Client: What chemical problem does this site on SecB, a protein-export chaperone from Gammaproteobacteria, pose?

Consultant: A binder must cover a strand surface that mixes greasy and polar side chains, with charges of both signs nearby. The structures here are models, so every effect on binding is computed, not measured.

Client: The target sequence is: MEDLGCLIMDECLKSAQDCLRIQSVNLKESKVFVRDDIDILTIDRDETSSQSFRSVAKIKEISLTDSKGESIWDYRFVYSVGSRLVLSEELVESKKDDCSPIVEIIGIFEARYLTKKQLKKEELKAFSVDNVGYHVWPYWREYVQSTCARIGFSPAFEVPMYIISRKEEKSEE

The starting 79-residue minibinder is: MDVKIVKREARKAVRKLKGKNVWFQFEGKRFWVDTPDGRAEVKIIYLWENDDGELEAFDVEVELNGEIETYHVYAEEED

Here is the predicted structure of the unmutated complex.
């Protein structure tokens, strides 16, 4: 049978897309870590592995009232993204307790939207799959490049263009 | 503390979260683990994927007796 979950998500996504208007993307918090016992200027990249993550960590709903008494909803999506490099030999259980990444950059962004309609939980969740990430991604790509330059990590992490999750999920089910 | 017990319970919790799109969890997963050294609060904070999009590792924050430690946990156990 066709993916009925995809059809329901498409309707919830369309509803959210029609009314959410992006206001800002701001960095709230960041972690930058460079491991002391490894020289990032001379590390053999062939002996390393890349890891990353991206997710909506929290959604905040703020109810506001305009001067005419009409409701306005302020939705703030806290978006966590990370890129790190680990030694490939340290991806085994016998070493995992004492190991840390070679370089780790984490950004916690807040994407803020306004709308005149209160959204359902399912609509906010649908919007969280790709739209928030898509809006945050240019800021993340810039942050990674500037941060890598700042810490002397070359070549920088390659953060590819944002690829939507929905299409790849279909191929794996 | 008994890190093995904490890691085992964390892997169980991550497996229950595993599925397409669970990586955008709205809040970190928190739960209690009873260890010989006391009751620990465990929080799953980041789920790290390899370049193929497969879960490879995750980070846990463990609080026991007022001390907080972060552990890097390999997502799959070897039998």
């Amino acid at each position: 049978m066709e993916d009925l979950g995809c059809l329901i998500m498409d309707e919830c996504l369309k509803s959210a897309q029609d009314c959410l208007r992006i206001q800002s993307v701001n960095l709230k918090e960041s972690k930058v870590f460079v491991r002391d016992d490894i020289d990032i200027l001379t590390i053999d990249r062939d002996e390393t592995s890349s890891q990353s993550f991206r997710s909506v960590a929290k959604i905040k709903e703020i109810s506001l009232t305009d001067s005419k008494g009409e409701s306005i909803w302020d939705y703030r999506f806290v978006y966590s993204v990370g890129s790190r490099l680990v030694l490939s030999e340290e991806l085994v259980e016998s070493k995992k307790d004492d190991c840390s990444p070679i370089v780790e950059i984490i950004g916690i962004f807040e994407a803020r939207y306004l709308t005149k309609k209160q959204l359902k939980k399912e609509e906010l969740k649908a919007f969280s799959v790709d739209n928030v990430g898509y809006h945050v991604w240019p800021y993340w790509r810039e942050y990674v490049q500037s941060t890598c330059a700042r810490i002397g990590f070359s070549p920088a992490f390659e953060v590819p263009m944002y690829i939507i999750s929905r299409k790849e999920e279909k191929s794996e089910e | 503390m008994d890190v093995k017990i904490v890691k085992r319970e964390a892997r169980k919790a991550v497996r229950k979260l595993k599925g397409k799109n669970v990586w955008f969890q709205f809040e970190g997963k928190r739960f209690w683990v009873d260890t010989p050294d006391g009751r620990a609060e465990v929080k799953i904070i980041y789920l790290w994927e390899n370049d193929d999009g497969e879960l490879e590792a995750f980070d846990v924050e463990v609080e026991l007796n007022g001390e907080i430690e972060t552990y890097h946990v390999y997502a799959e156990e070897e039998d």

What happens on changing binder tryptophan 48 to glutamate, histidine 72 to tryptophan and tyrosine 74 to lysine?

Consultant: Predicted affinity decreases sharply. Binder Trp48, on strand 2, lies against target Gln51 to Phe53, Gly82 to Arg84, Glu104 and Ile106, while His72 rests on target Cys99 and Pro101. The variant has no reliable placement. Losing the broad indole ring is a plausible cause, though three residues change.

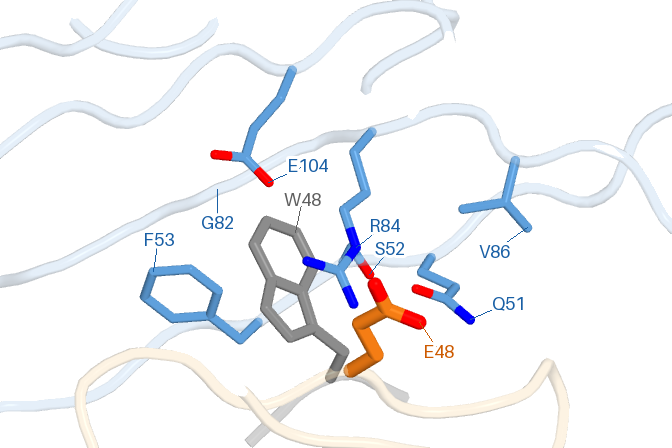
Tryptophan 48 to glutamate, overlaid on the earlier pose near target Phe53, Arg84 and Glu104, with the old side chain gray, the new orange and the target blue. Each close-up shows one of several predicted models, with close polar atoms joined by dashes; the text follows the consensus of the predictions, so the two can differ.

Client: Next, phenylalanine 26 to tyrosine, leucine 47 to isoleucine and tryptophan 48 to leucine?

Consultant: These are predicted to destabilize the complex severely, leaving its arrangement uncertain. Binder Phe26 contacts target Ile59 and Lys125, whereas Leu47 only grazes the target. Leucine at 48 is hydrophobic but probably too small to replace the indole.

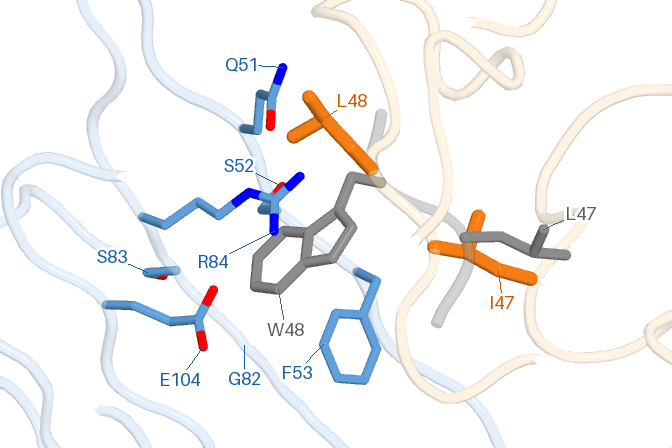
Tryptophan 48 to leucine and leucine 47 to isoleucine, overlaid on the earlier pose near target Ser52 and Phe53.

Client: What about phenylalanine 26 to tyrosine, valine 60 to isoleucine and histidine 72 to aspartate?

Consultant: Predicted affinity holds about level, so the start remains the current lead. On binder strand 4, Asp72 trades histidine's packing for a salt bridge with target Arg84, but sits near the similarly charged target Glu104. Binder Tyr74 gains a hydrogen bond to target Gln51, position 26 loses its contacts, and 60 still has none. Gains and losses may cancel.

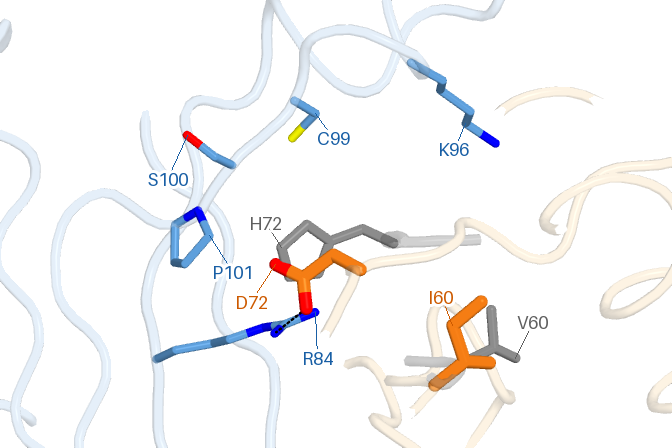
Histidine 72 to aspartate and valine 60 to isoleucine, with target Arg84, Cys99 and Pro101.

Client: And glutamate 27 to aspartate, tyrosine 46 to methionine and leucine 47 to glutamine?

Consultant: Predicted affinity decreases steeply, and no dependable pose emerges. Binder Glu27 and Leu47 hardly touch the target, but Tyr46 covers target Phe53 and Ile106. Flexible methionine may fit that patch less well than a ring.

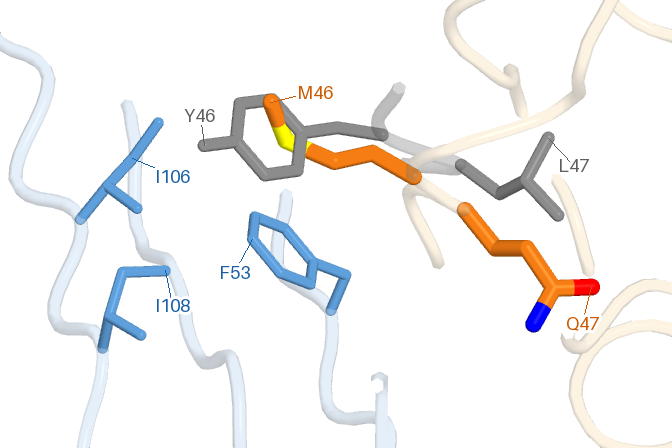
Tyrosine 46 to methionine and leucine 47 to glutamine, with target Phe53, Ile106 and Ile108.

Client: How about leucine 47 to methionine with tryptophan 48 to tyrosine?

Consultant: The pair is predicted to destabilize the complex greatly. The new contacts cannot be trusted, but tyrosine's single ring presumably covers less of the target than tryptophan's two.

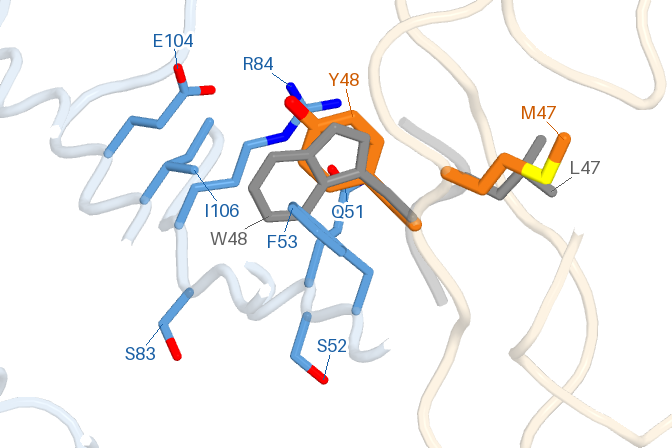
Tryptophan 48 to tyrosine and leucine 47 to methionine, overlaid on the earlier pose near target Phe53 and Ile106.

Client: Suppose tryptophan 48 to tyrosine comes with asparagine 21 to aspartate?

Consultant: Again predicted affinity decreases heavily, with no clear docking. Binder Asn21, in helix 2, originally hydrogen-bonds to target Glu169, which aspartate could repel. Still, Tyr48 is the substitution shared with the previous round, making it the likelier cause.

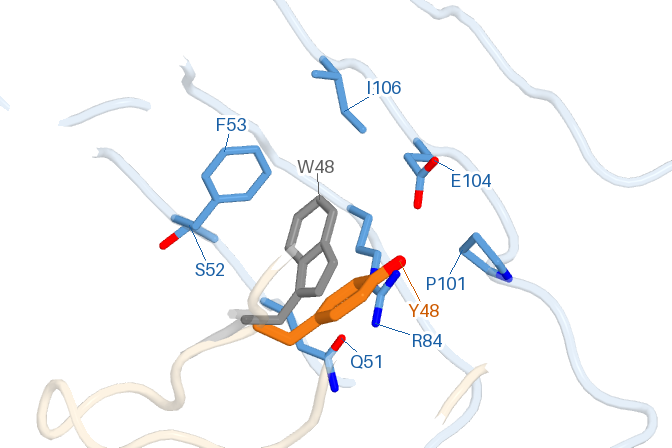
Tryptophan 48 to tyrosine, overlaid on the earlier pose near target Phe53, Arg84 and Ile106.

Client: What of lysine 7 to glycine and tryptophan 48 to arginine?

Consultant: They are predicted to destabilize the complex badly, and the pose is unresolved. Glycine removes binder Lys7's salt bridge to target Asp97 and may loosen helix 1. Arginine puts positive charge where the indole meets target Arg84.

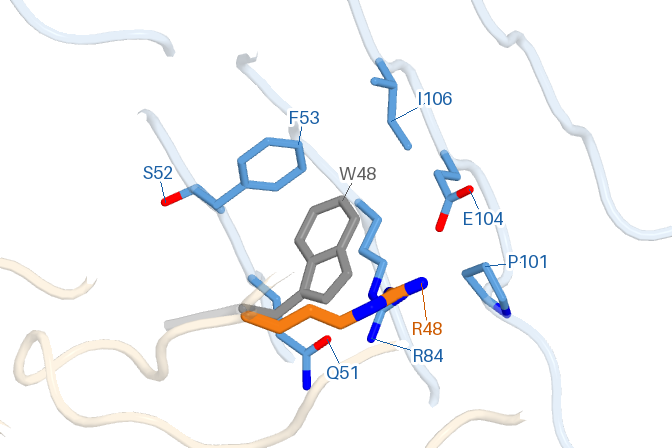
Tryptophan 48 to arginine, overlaid on the earlier pose near target Phe53, Arg84 and Glu104.

Client: Then tryptophan 23 to valine, phenylalanine 26 to tyrosine and glutamate 49 to phenylalanine?

Consultant: Predicted affinity barely moves, and the current lead stays. Binder Val23 settles against target Ser55, which tryptophan only brushed, while position 26 loses its packing. Binder residue 49 keeps its backbone hydrogen bond with target Ser52, a bond that needs no particular side chain.

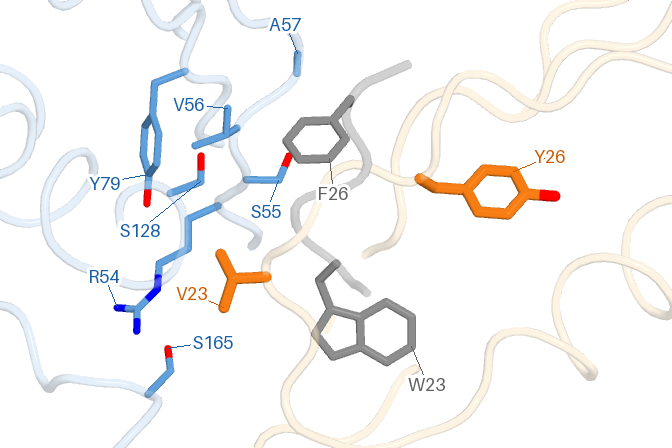
Tryptophan 23 to valine and phenylalanine 26 to tyrosine, with target Arg54, Ser55 and Val56.

Client: How do aspartate 59 to threonine and histidine 72 to aspartate fare?

Consultant: Predicted affinity increases, and this becomes the current lead. Binder Asp59, on strand 3, paired with target Arg84 near target Glu104. Now Asp72 takes that role, Thr59 scarcely touches the arginine, and binder Tyr74 hydrogen-bonds to target Gln51. Since Asp72 brought no net gain in the round that kept Asp59, one acid here may suit better than two.

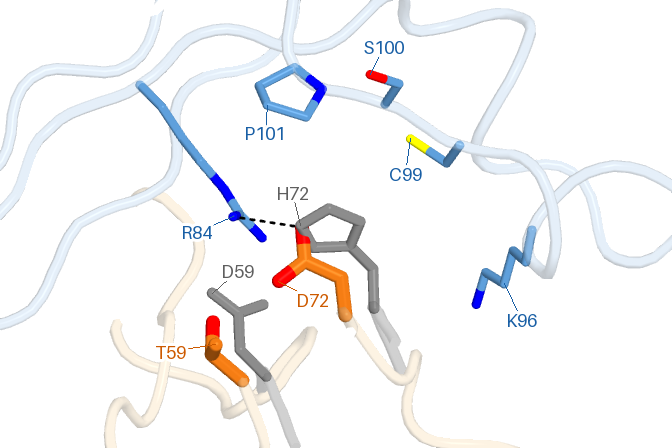
Histidine 72 to aspartate and aspartate 59 to threonine, with target Arg84, Cys99 and Pro101.

Client: From there, phenylalanine 26 to valine, glutamate 27 to arginine and aspartate 72 to asparagine?

Consultant: Predicted affinity is essentially unchanged, so none is kept. Binder Asn72 hydrogen-bonds to target Arg84 and the Cys99 backbone, perhaps offsetting the lost salt bridge. Binder Val26 loses contact and Arg27 makes little. The pose shifts: binder Lys7 and Tyr74 reach target Asp98, while Tyr74 leaves target Gln51 and Lys96, and binder Arg11 leaves target Asp97.

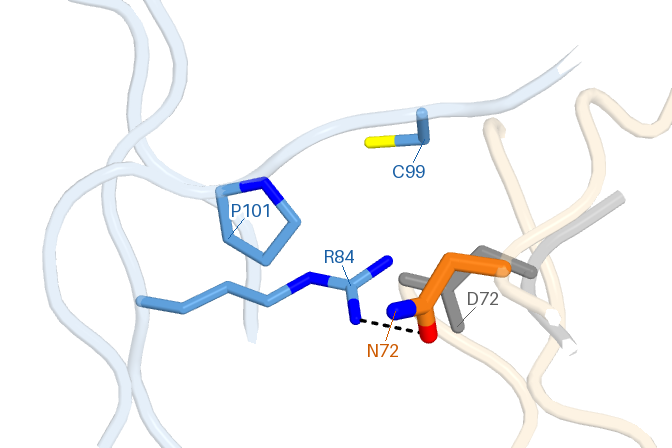
Aspartate 72 to asparagine, with target Arg84, Cys99 and Pro101.

Client: And leucine 47 to phenylalanine, aspartate 72 to lysine and tyrosine 74 to phenylalanine?

Consultant: A large decrease in predicted affinity follows, without a credible pose. Binder Lys72 would face the positive target Arg84, and Phe74 lacks the hydroxyl for bonding to target Gln51. Either could contribute.

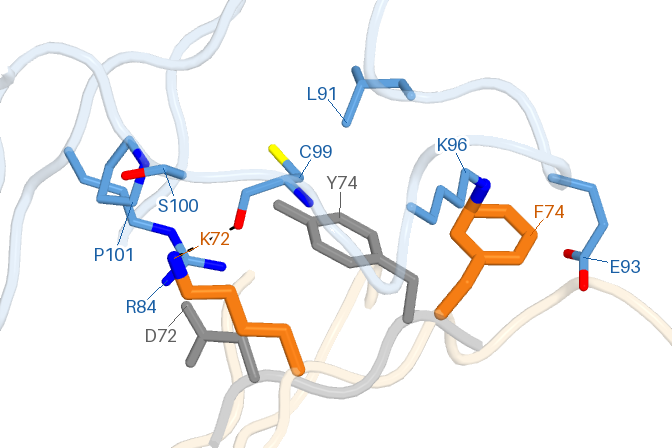
Tyrosine 74 to phenylalanine and aspartate 72 to lysine, with target Arg84, Leu91 and Lys96.

Client: What about glutamate 49 to aspartate, glutamate 56 to proline and aspartate 72 to glutamate?

Consultant: This set is predicted to destabilize the complex strongly, and the placement is doubtful. Proline cannot keep binder Glu56's hydrogen bond to target Gln51 and may distort strand 3. The longer Glu72 might also fit poorly beside target Arg84.

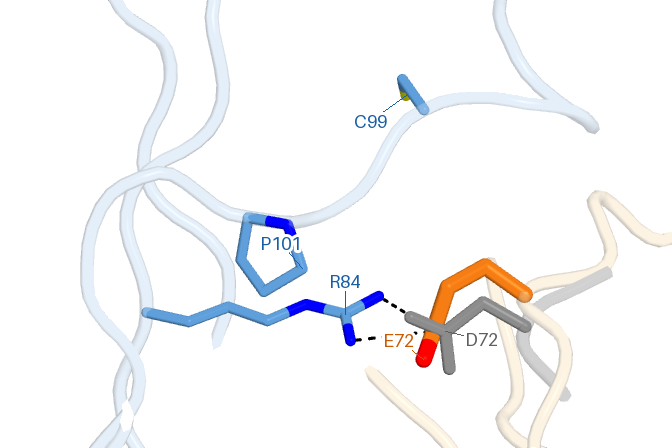
Aspartate 72 to glutamate, with target Arg84, Cys99 and Pro101.

Client: Next, leucine 47 to phenylalanine, valine 73 to alanine and glutamate 77 to valine?

Consultant: Together they are predicted to stabilize the complex, and all enter the current lead. In the binder's tail, Val77 packs against target Lys96, where glutamate had no lasting contact, and Glu78 gains a backbone hydrogen bond to target Glu93. Binder Glu56 leaves target Leu91. Binder Phe47 stays marginal and Ala73 makes no contact, so the tail is the likeliest source.

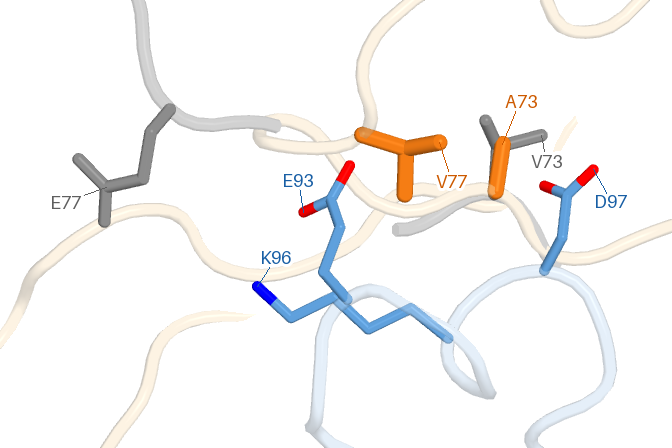
Glutamate 77 to valine and valine 73 to alanine, with the old binder overlaid on the new pose near target Glu93, Lys96 and Asp97.

Client: And glutamate 56 to aspartate, tyrosine 74 to aspartate and glutamate 76 to aspartate?

Consultant: Predicted affinity decreases. Binder residues 56 and 74 both lose hydrogen bonds to target Gln51, and the ring's packing on target Leu91 and Lys96 disappears. The pose shifts, bringing binder Asp76 near the negative target Glu89. Binder Lys7 gains a salt bridge to target Asp98, but the new tail contacts go.

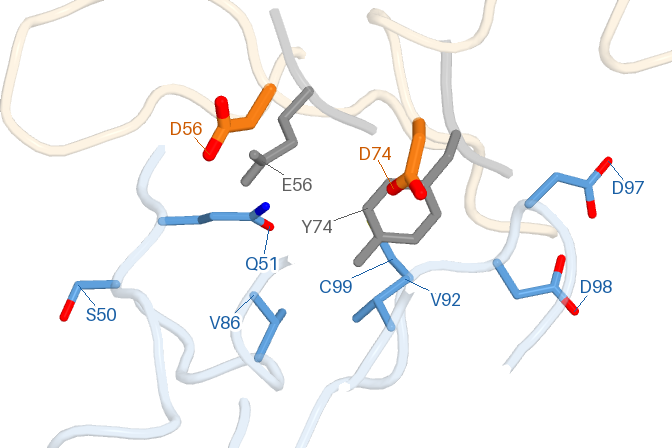
Tyrosine 74 to aspartate and glutamate 56 to aspartate, with target Gln51, Val92 and Asp97.

Client: How about lysine 4 to phenylalanine, glutamate 49 to glutamine and glutamate 56 to isoleucine?

Consultant: These are predicted to destabilize the complex. Binder position 4 stays clear of the target, and 49 keeps its backbone bond. Binder Ile56 touches target Gln51 but cannot hydrogen-bond to it. The contacts of binder Val77 and Glu78 also vanish, for no evident reason.

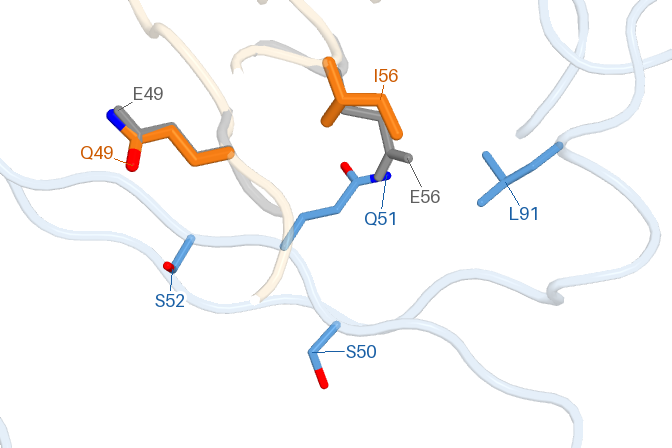
Glutamate 49 to glutamine and glutamate 56 to isoleucine, with target Gln51, Ser52 and Leu91.

Client: What about valine 22 to aspartate, glutamate 49 to phenylalanine and glutamate 76 to aspartate?

Consultant: Predicted affinity increases, giving a new current lead. Binder Asp76 forms a salt bridge with target Lys96, which glutamate only skimmed. Binder position 22 remains out of contact, and Phe49 keeps the backbone bond to target Ser52. The bridge may explain the gain, though Asp76 did not form it in the shifted pose lacking Tyr74.

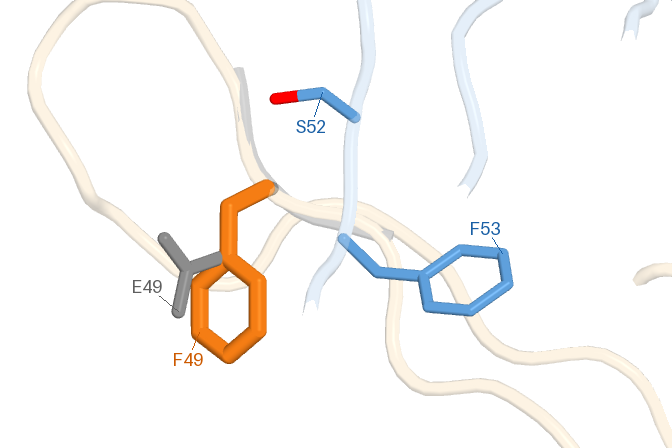
Glutamate 49 to phenylalanine, with target Ser52 and Phe53.

Client: Which design is best overall?

Consultant: That one, with a confidently modelled interface and predicted affinity far above the start. It carries Asp22, Phe47, Phe49, Thr59, Asp72, Ala73, Asp76 and Val77: MDVKIVKREARKAVRKLKGKNDWFQFEGKRFWVDTPDGRAEVKIIYFWFNDDGELEAFTVEVELNGEIETYDAYADVED

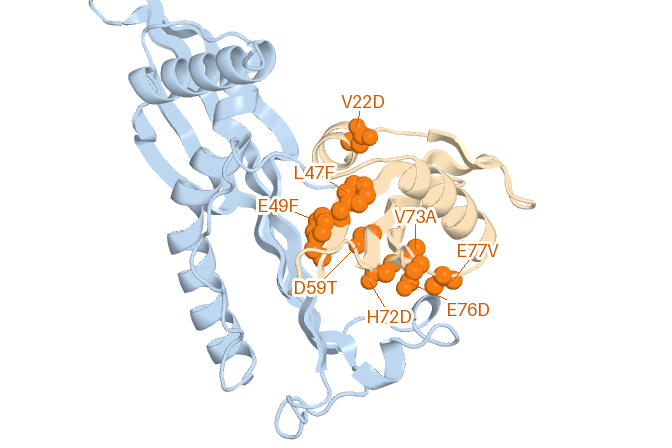
The final complex, with the target pale blue, the binder pale orange and the substituted side chains as orange spheres.

Client: So what does this target want?

Consultant: The predictions favor binder Trp48 and Tyr46 over target Phe53 and Ile106, beside a backbone bond from residue 49 to target Ser52. Target Arg84 suits one short acid at binder 72, though asparagine appears tolerated. Binder Tyr74 supplies a hydroxyl for target Gln51 and a ring for target Leu91 and Lys96. That lysine also takes binder Asp76 and hydrophobic Val77, while binder Lys7 and Arg11 engage target Asp97.

The predictions argue against replacing Trp48, Tyr46, Tyr74 or Glu56, and against lysine at 72, although each of those substitutions came with others.